Q: A methionine on a strand of the target, a carboxypeptidase regulatory-like domain-containing protein from Gimesia, lies against a tryptophan of this 65-residue minibinder.

The target is: MRKLFLRTNRCLFSGFFLVLPLLAGCGNSDELPTGEVHGVVKYQGKPLPSGSVTFIPDGPGKAASGEIQADGSYTLTTYSQGDGATIGGHKVMIISEKDTSELPAESAAANVDLSLIPEKYGMSPKTSGLTAEVKEGDNEINFDLE

The starting binder is: MPSWEEHFMEKFKELLDKFRKKEGADNPEYQAAMKLYQKLENGEMNKKTMRIMQRIILRLRKKTQ

Co-folded model of the target and the binder:
């Protein structure tokens, strides 16, 4: 029993043997090609110990994001863990605050500045001013925030 | 809504959905975050709501890991 025939049974079992390569090419129609992305975020020359990085594609595609690790490193996910970001240009936003996860929600929602970096990097693409280009394969993209 | 806000709101909604599944829709943090999400959807994007949204996003990431 060939599992390939069971997978393609909607179209191929109607007698069009030559359409098998076409159906293999249609397997991931919802996802766009990505390039793997990793790097380090620094603030004033020191690794940023926490936060989140978001890549927003200039063209079509879904935004990528990842958590900044204690050593300042990050990786991005769009569709599947670690797959990176859509190939092409991106606007980048970075946020970092003191950890509030142990505080009550009311305390965390207080209008107080807990930012570890200037808020401009996380308020909008215009105030952030950060961009990146993602290519096929592996991309090392670092940010040196001021 | 500009396209960058739409993409960012989609990531916010994904975290909200994960948090709801983990903690339940009656969770007060979920309900407060969902109210903010609805204000942002209605165009109430400003410095204050952005700061609070960013904080909630960071909290939700840690709570849904």
């Amino acid at each position: 029993m060939r599992k390939l025939f069971l997978r393609t049974n909607r179209c191929l079992f109607s007698g069009f043997f030559l359409v098998l390569p076409l159906l293999a090419g249609c397997g991931n129609s919802d996802e766009l090609p990505t390039g793997e992305v990793h790097g380090v975020v620094k603030y004033q020359g020191k690794p940023l110990p926490s936060g989140s990085v978001t890549f927003i594609p200039d063209g079509p595609g879904k935004a990528a994001s990842g958590e900044i690790q204690a050593d300042g490193s990050y990786t991005l996910t769009t569709y599947s863990q670690g797959d990176g970001a859509t190939i092409g240009g991106h606007k980048v936003m970075i946020i970092s605050e003191k950890d509030t996860s142990e505080l009550p929600a009311e305390s965390a929602a207080a209008n107080v500045d807990l930012s570890l970096i200037p808020e401009k990097y996380g308020m909008s693409p215009k105030t952030s001013g950060l961009t990146a280009e993602v290519k096929e394969g592996d991309n090392e993209i670092n940010f040196d925030l001021e | 809504m500009p396209s960058w806000e739409e993409h960012f709101m989609e990531k916010f909604k994904e975290l909200l959905d994960k948090f709801r599944k983990k903690e339940g829709a009656d969770n007060p943090e979920y309900q407060a975050a969902m109210k903010l999400y609805q204000k942002l959807e209605n165009g109430e994007m400003n410095k204050k709501t952005m700061r609070i949204m960013q904080r909630i996003i960071l909290r939700l990431r840690k709570k849904t890991q």

How do they meet?

A: The binder's first helix faces that methionine, Met93, and its neighbours, while its third helix reaches acidic side chains and loop backbone. All structures and binding outcomes here are computed, with no experiment behind them. Each mutant is compared with the parent sequence, the best design so far.

Q: Does changing binder tryptophan 4 to tyrosine strengthen or weaken the complex?

A: It is predicted to strengthen it greatly, and is carried forward. Both rings pack from the first helix against target Ile56, Met93, Ser124 and Pro125, while binder Glu14 loses a salt bridge. Tyrosine may fit better, but the contacts alone don't explain the gain.

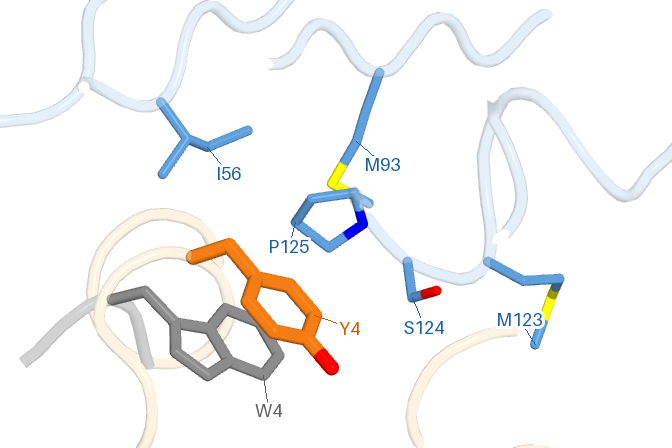
Tryptophan 4 (gray) to tyrosine (orange), with target residues including Ile56, Met93 and Pro125 in blue. In every panel, a dashed line is a polar contact in that particular model; the description keeps to bonds found in a majority of the models.

Q: Is binding lower or higher after arginine 51 to lysine?

A: Higher, in the prediction, so the parent sequence takes it. This third-helix residue keeps its salt bridge to target Glu119 and now also packs against it, perhaps because lysine sits more snugly. Binder Ile52 gains contact with target Ala110.

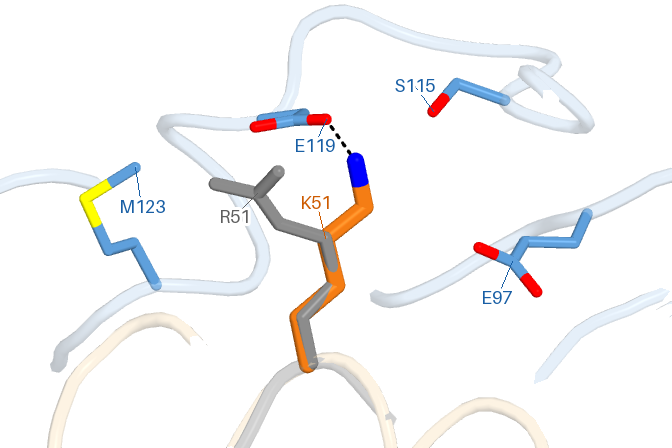
Arginine 51 to lysine, near target Glu97 and Glu119.

Q: If built, would isoleucine 52 to glutamine beat the parent sequence?

A: Probably not; they are expected to be even, and isoleucine stays. Either side chain rests on target Ala110, suggesting that this contact tolerates some polarity.

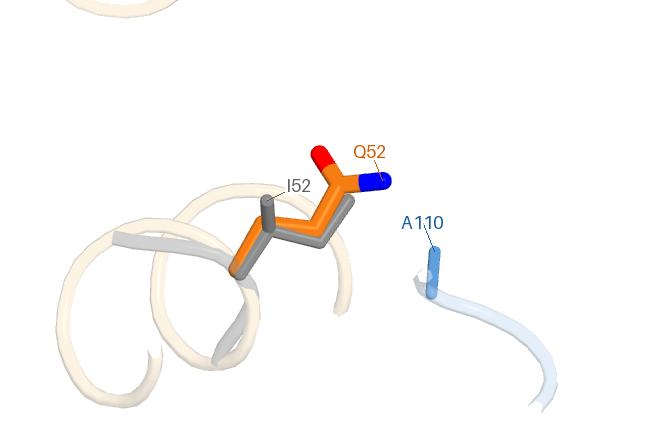
Isoleucine 52 to glutamine, beside target Ala110.

Q: Do lysine 47 to alanine and arginine 61 to glutamine together make a weaker binder?

A: No, predicted binding is about unchanged, and neither is kept. In the third helix, position 47 lets go of target Met123, while position 61 loses its hydrogen bond to target Ser52 but still touches Glu67. Neither lost contact appears essential.

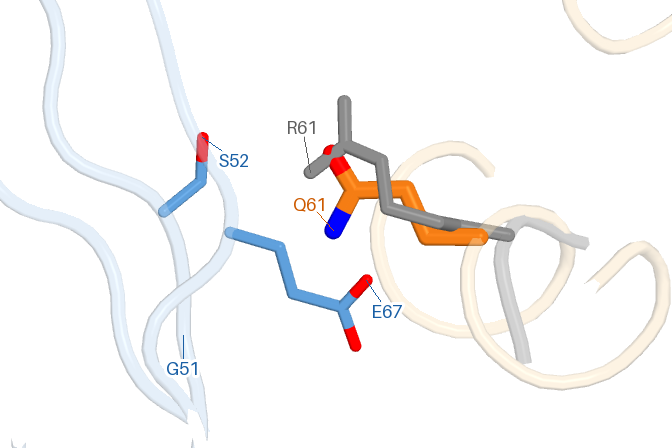
Arginine 61 to glutamine, near target Ser52 and Glu67.

Q: How does arginine 55 to tyrosine, with arginine 61 to tryptophan, alter recognition?

A: Predicted recognition worsens sharply. Binder Arg55 normally pairs with target Glu97 and hydrogen-bonds to the backbone of Ala108, Ala109 and Val112, a network tyrosine is unlikely to reproduce. The mutant cannot be placed reliably, however, and either replacement could be responsible.

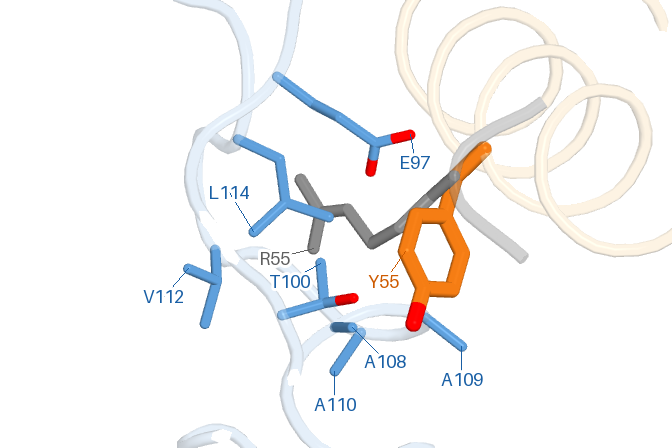
Arginine 55 to tyrosine, with target Glu97, Ala108, Ala109 and Val112.

Q: Does glutamate 10 to leucine strengthen or weaken the complex?

A: It weakens the modelled complex. Glu10, in the first helix, only grazes target Lys62, and leucine finds no lasting partner. Losing the attraction between opposite charges may be the cost.

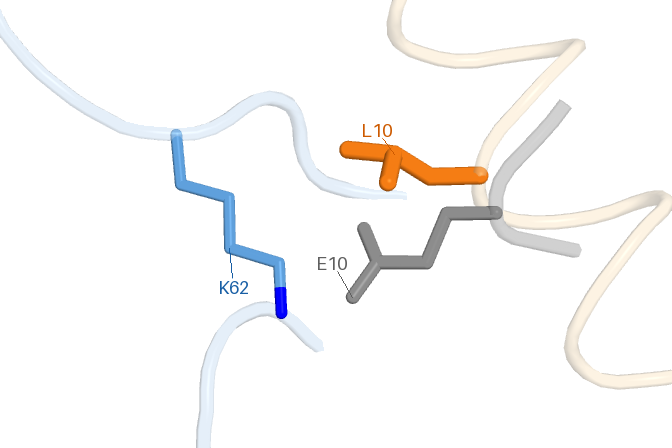
Glutamate 10 to leucine, near target Lys62.

Q: Is binding lower or higher after lysine 11 to alanine plus lysine 63 to arginine?

A: Much lower, by prediction. Position 11 loses a glancing contact with target Ser65. At the end of the third helix, position 63 keeps its hydrogen bond to target Ser101's backbone but stops packing there. Binder Arg55 and Leu58 also lose contacts, and the blame cannot be divided between the replacements.

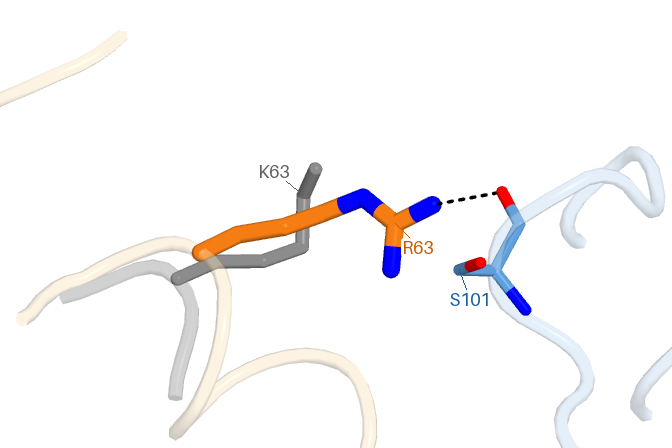
Lysine 63 to arginine, beside target Ser101, with the old binder overlaid on the new pose.

Q: Would a histidine 7 to methionine mutant outdo the parent sequence?

A: Probably not; it is expected to fall far short. His7, in the first helix, lies against target Ala63 and Ser65 and hydrogen-bonds to the serine. Methionine touches target Pro57 and Ala63 without that bond, suggesting that a polar ring suits this spot better.

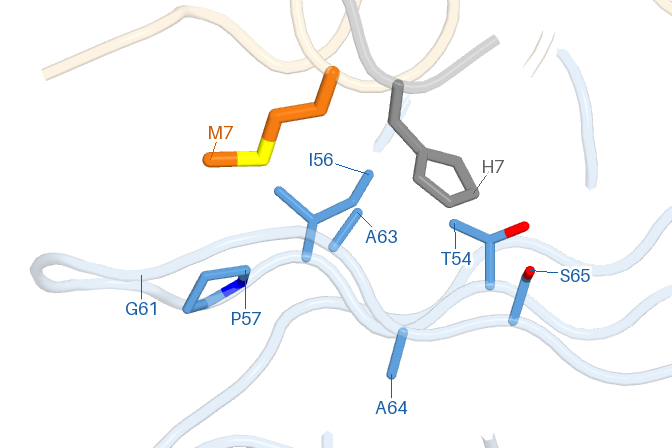
Histidine 7 to methionine, with target Pro57, Ala63 and Ser65.

Q: Does leucine 58 to phenylalanine make this a weaker binder?

A: Yes, far weaker in the model. Leu58 nestles from the third helix against target Gly51, Ile95 and Glu97, whereas phenylalanine meets Asp99 instead. The ring is probably too bulky for the leucine's place.

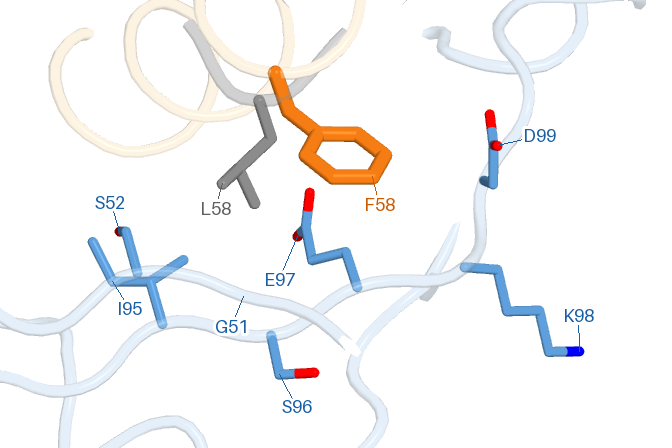
Leucine 58 to phenylalanine, with target Gly51, Ile95, Glu97 and Asp99.

Q: What do lysine 51 to leucine and arginine 61 to tyrosine do to recognition?

A: It is predicted to deteriorate greatly. Leucine cannot form the salt bridge to target Glu119, and tyrosine may fit poorly where arginine meets target Ser52 and Glu67. With no dependable structure for this mutant, both explanations are conjecture.

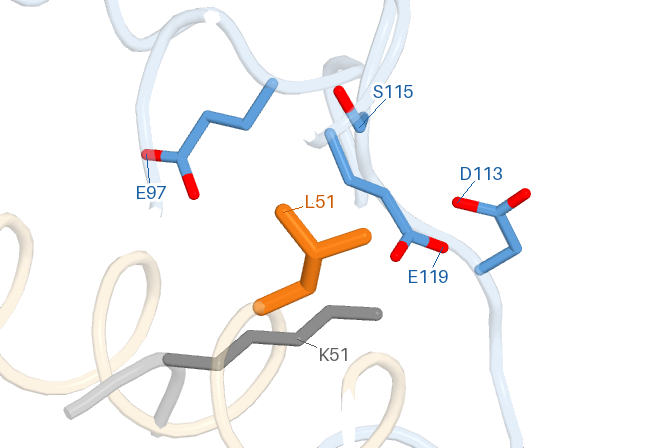
Lysine 51 to leucine, near target Glu97 and Glu119.

Q: Does lysine 51 to methionine, with lysine 63 to leucine, strengthen or weaken the complex?

A: The pair is predicted to weaken it. Binder Met51 touches target Ile95, Glu119, Gly122 and Met123 but has no salt bridge, and Leu63 loses hold of target Ser101. The added packing apparently fails to repay the lost polar contacts, though neither replacement is tested alone.

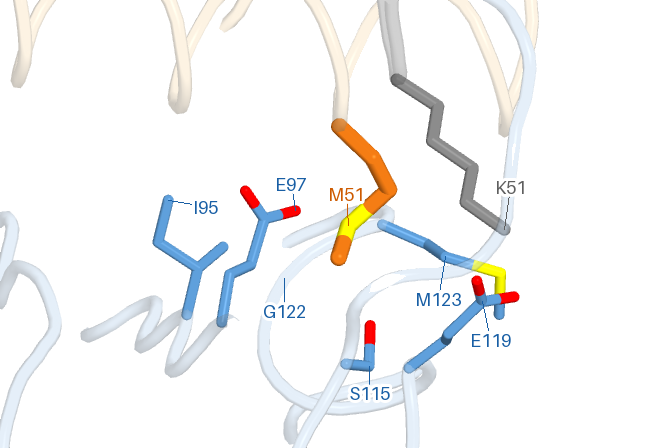
Lysine 51 to methionine, with target Ile95, Glu119, Gly122 and Met123.

Q: Is binding lower or higher after serine 3 to isoleucine and methionine 50 to phenylalanine?

A: Computed binding is higher, and both join the parent sequence. Phe50 reaches from the third helix to target Met93, where the old side chain has no stable contact. Ile3 brushes target Gly61 and Ala63 as well as Ile56, and binder Lys51 gains a salt bridge to target Glu97. Extra hydrophobic cover may help, but the credit belongs to the pair.

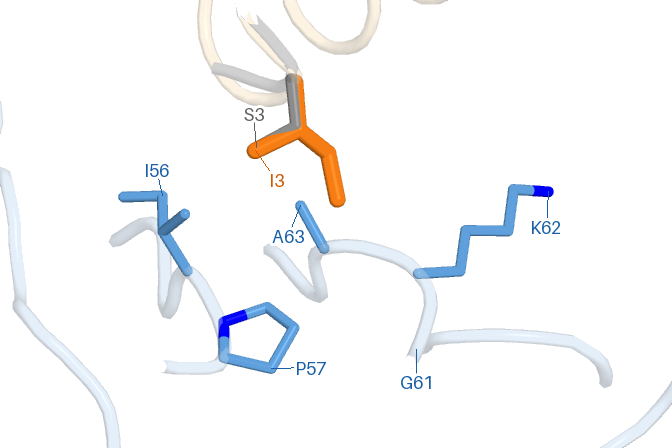
Serine 3 to isoleucine, near target Ile56, Gly61 and Ala63.

Q: Would tyrosine 4 to asparagine beat that parent sequence?

A: Probably not; its predicted binding is far poorer. Asparagine keeps target Ile56 and Pro125 but loses Met93 and Ser124, and seems too small and polar for this largely hydrophobic patch.

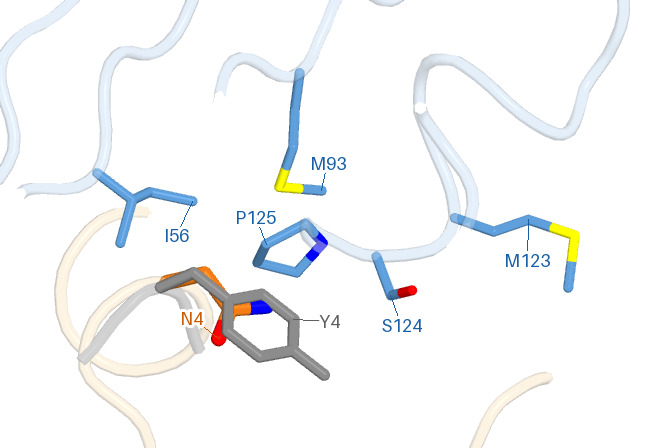
Tyrosine 4 to asparagine, with target Ile56, Met93, Ser124 and Pro125.

Q: Does histidine 7 to methionine, combined with arginine 59 to tyrosine, give a weaker binder?

A: Yes, a much weaker one is predicted. The bond to target Ser65 disappears again. In the third helix, Tyr59 packs along target Glu102, Leu103 and Pro104 and keeps arginine's backbone bond to Leu103, but loses those to Thr100. Since Met7 is already damaging in an earlier parent sequence, the tyrosine's own effect is unclear.

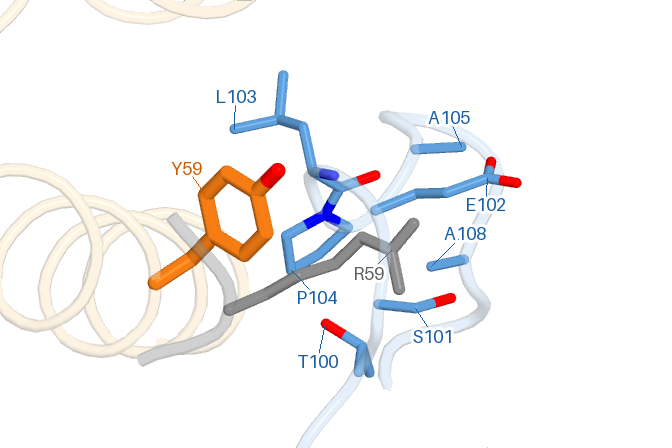
Arginine 59 to tyrosine, with target Thr100, Glu102, Leu103 and Pro104.

Q: How does arginine 61 to glutamine alone alter recognition?

A: Modelled recognition is essentially unchanged, so arginine stays. Both side chains lean on target Glu67, suggesting that the positive charge is dispensable here.

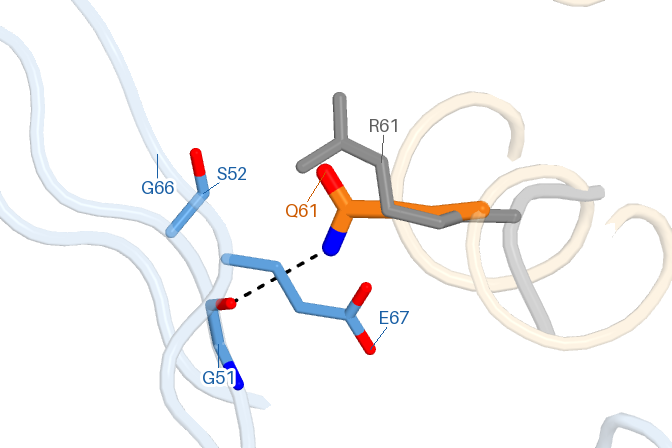
Arginine 61 to glutamine, beside target Ser52 and Glu67.

Q: Does tyrosine 4 to arginine strengthen or weaken the complex?

A: It weakens it severely in the prediction. Arginine reaches target Met93 and Pro125 but misses Ile56 and Ser124. A flexible, charged side chain seems a poor substitute for the ring.

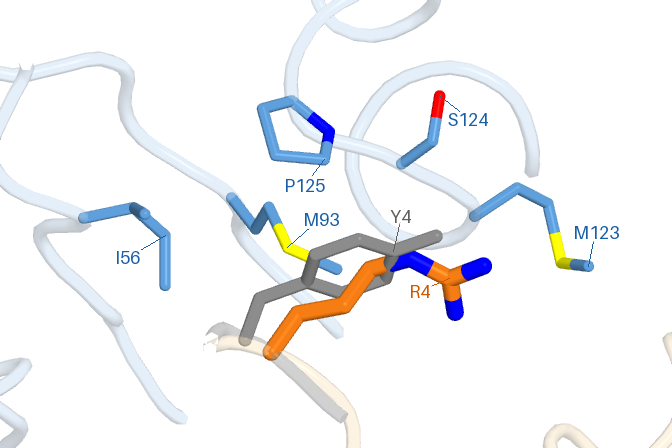
Tyrosine 4 to arginine, with target Ile56, Met93, Ser124 and Pro125.

Q: Which design is best overall?

A: The one combining serine 3 to isoleucine, tryptophan 4 to tyrosine, methionine 50 to phenylalanine and arginine 51 to lysine. It is predicted to bind far better than the start, with a confidently modelled interface.

Its sequence is: MPIYEEHFMEKFKELLDKFRKKEGADNPEYQAAMKLYQKLENGEMNKKTFKIMQRIILRLRKKTQ

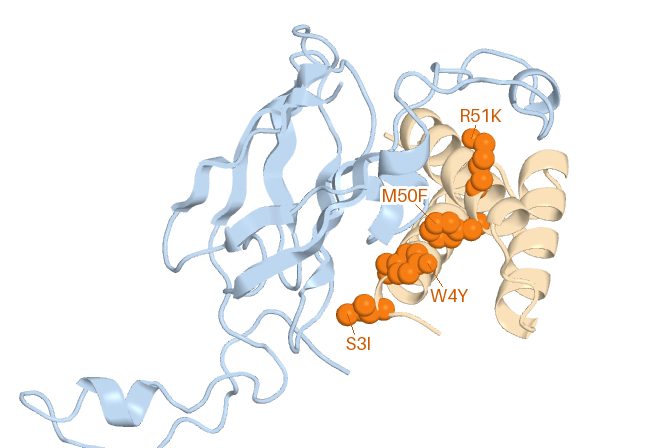
The final complex, with the target pale blue, the binder pale orange and the replaced side chains as orange spheres.

Q: What does this target want from a binder?

A: On the binder's first helix, the predictions favor tyrosine at 4 against target Ile56, Met93 and Pro125, histidine at 7 bonding to target Ser65, and glutamate at 10 near target Lys62. Ile3 and Phe50 are favored as a pair.

On the third helix, they favor lysine at 51 near the target's glutamates and leucine at 58 against target Ile95. Binder Arg55, Arg59 and Lys63 hydrogen-bond to loop backbone and look worth keeping, although each is only changed alongside another residue. Positions 52 and 61 tolerate glutamine.

The predictions argue against small polar or charged residues at 4, a bulky ring at 58, and trading the binder's polar contacts for hydrophobic bulk.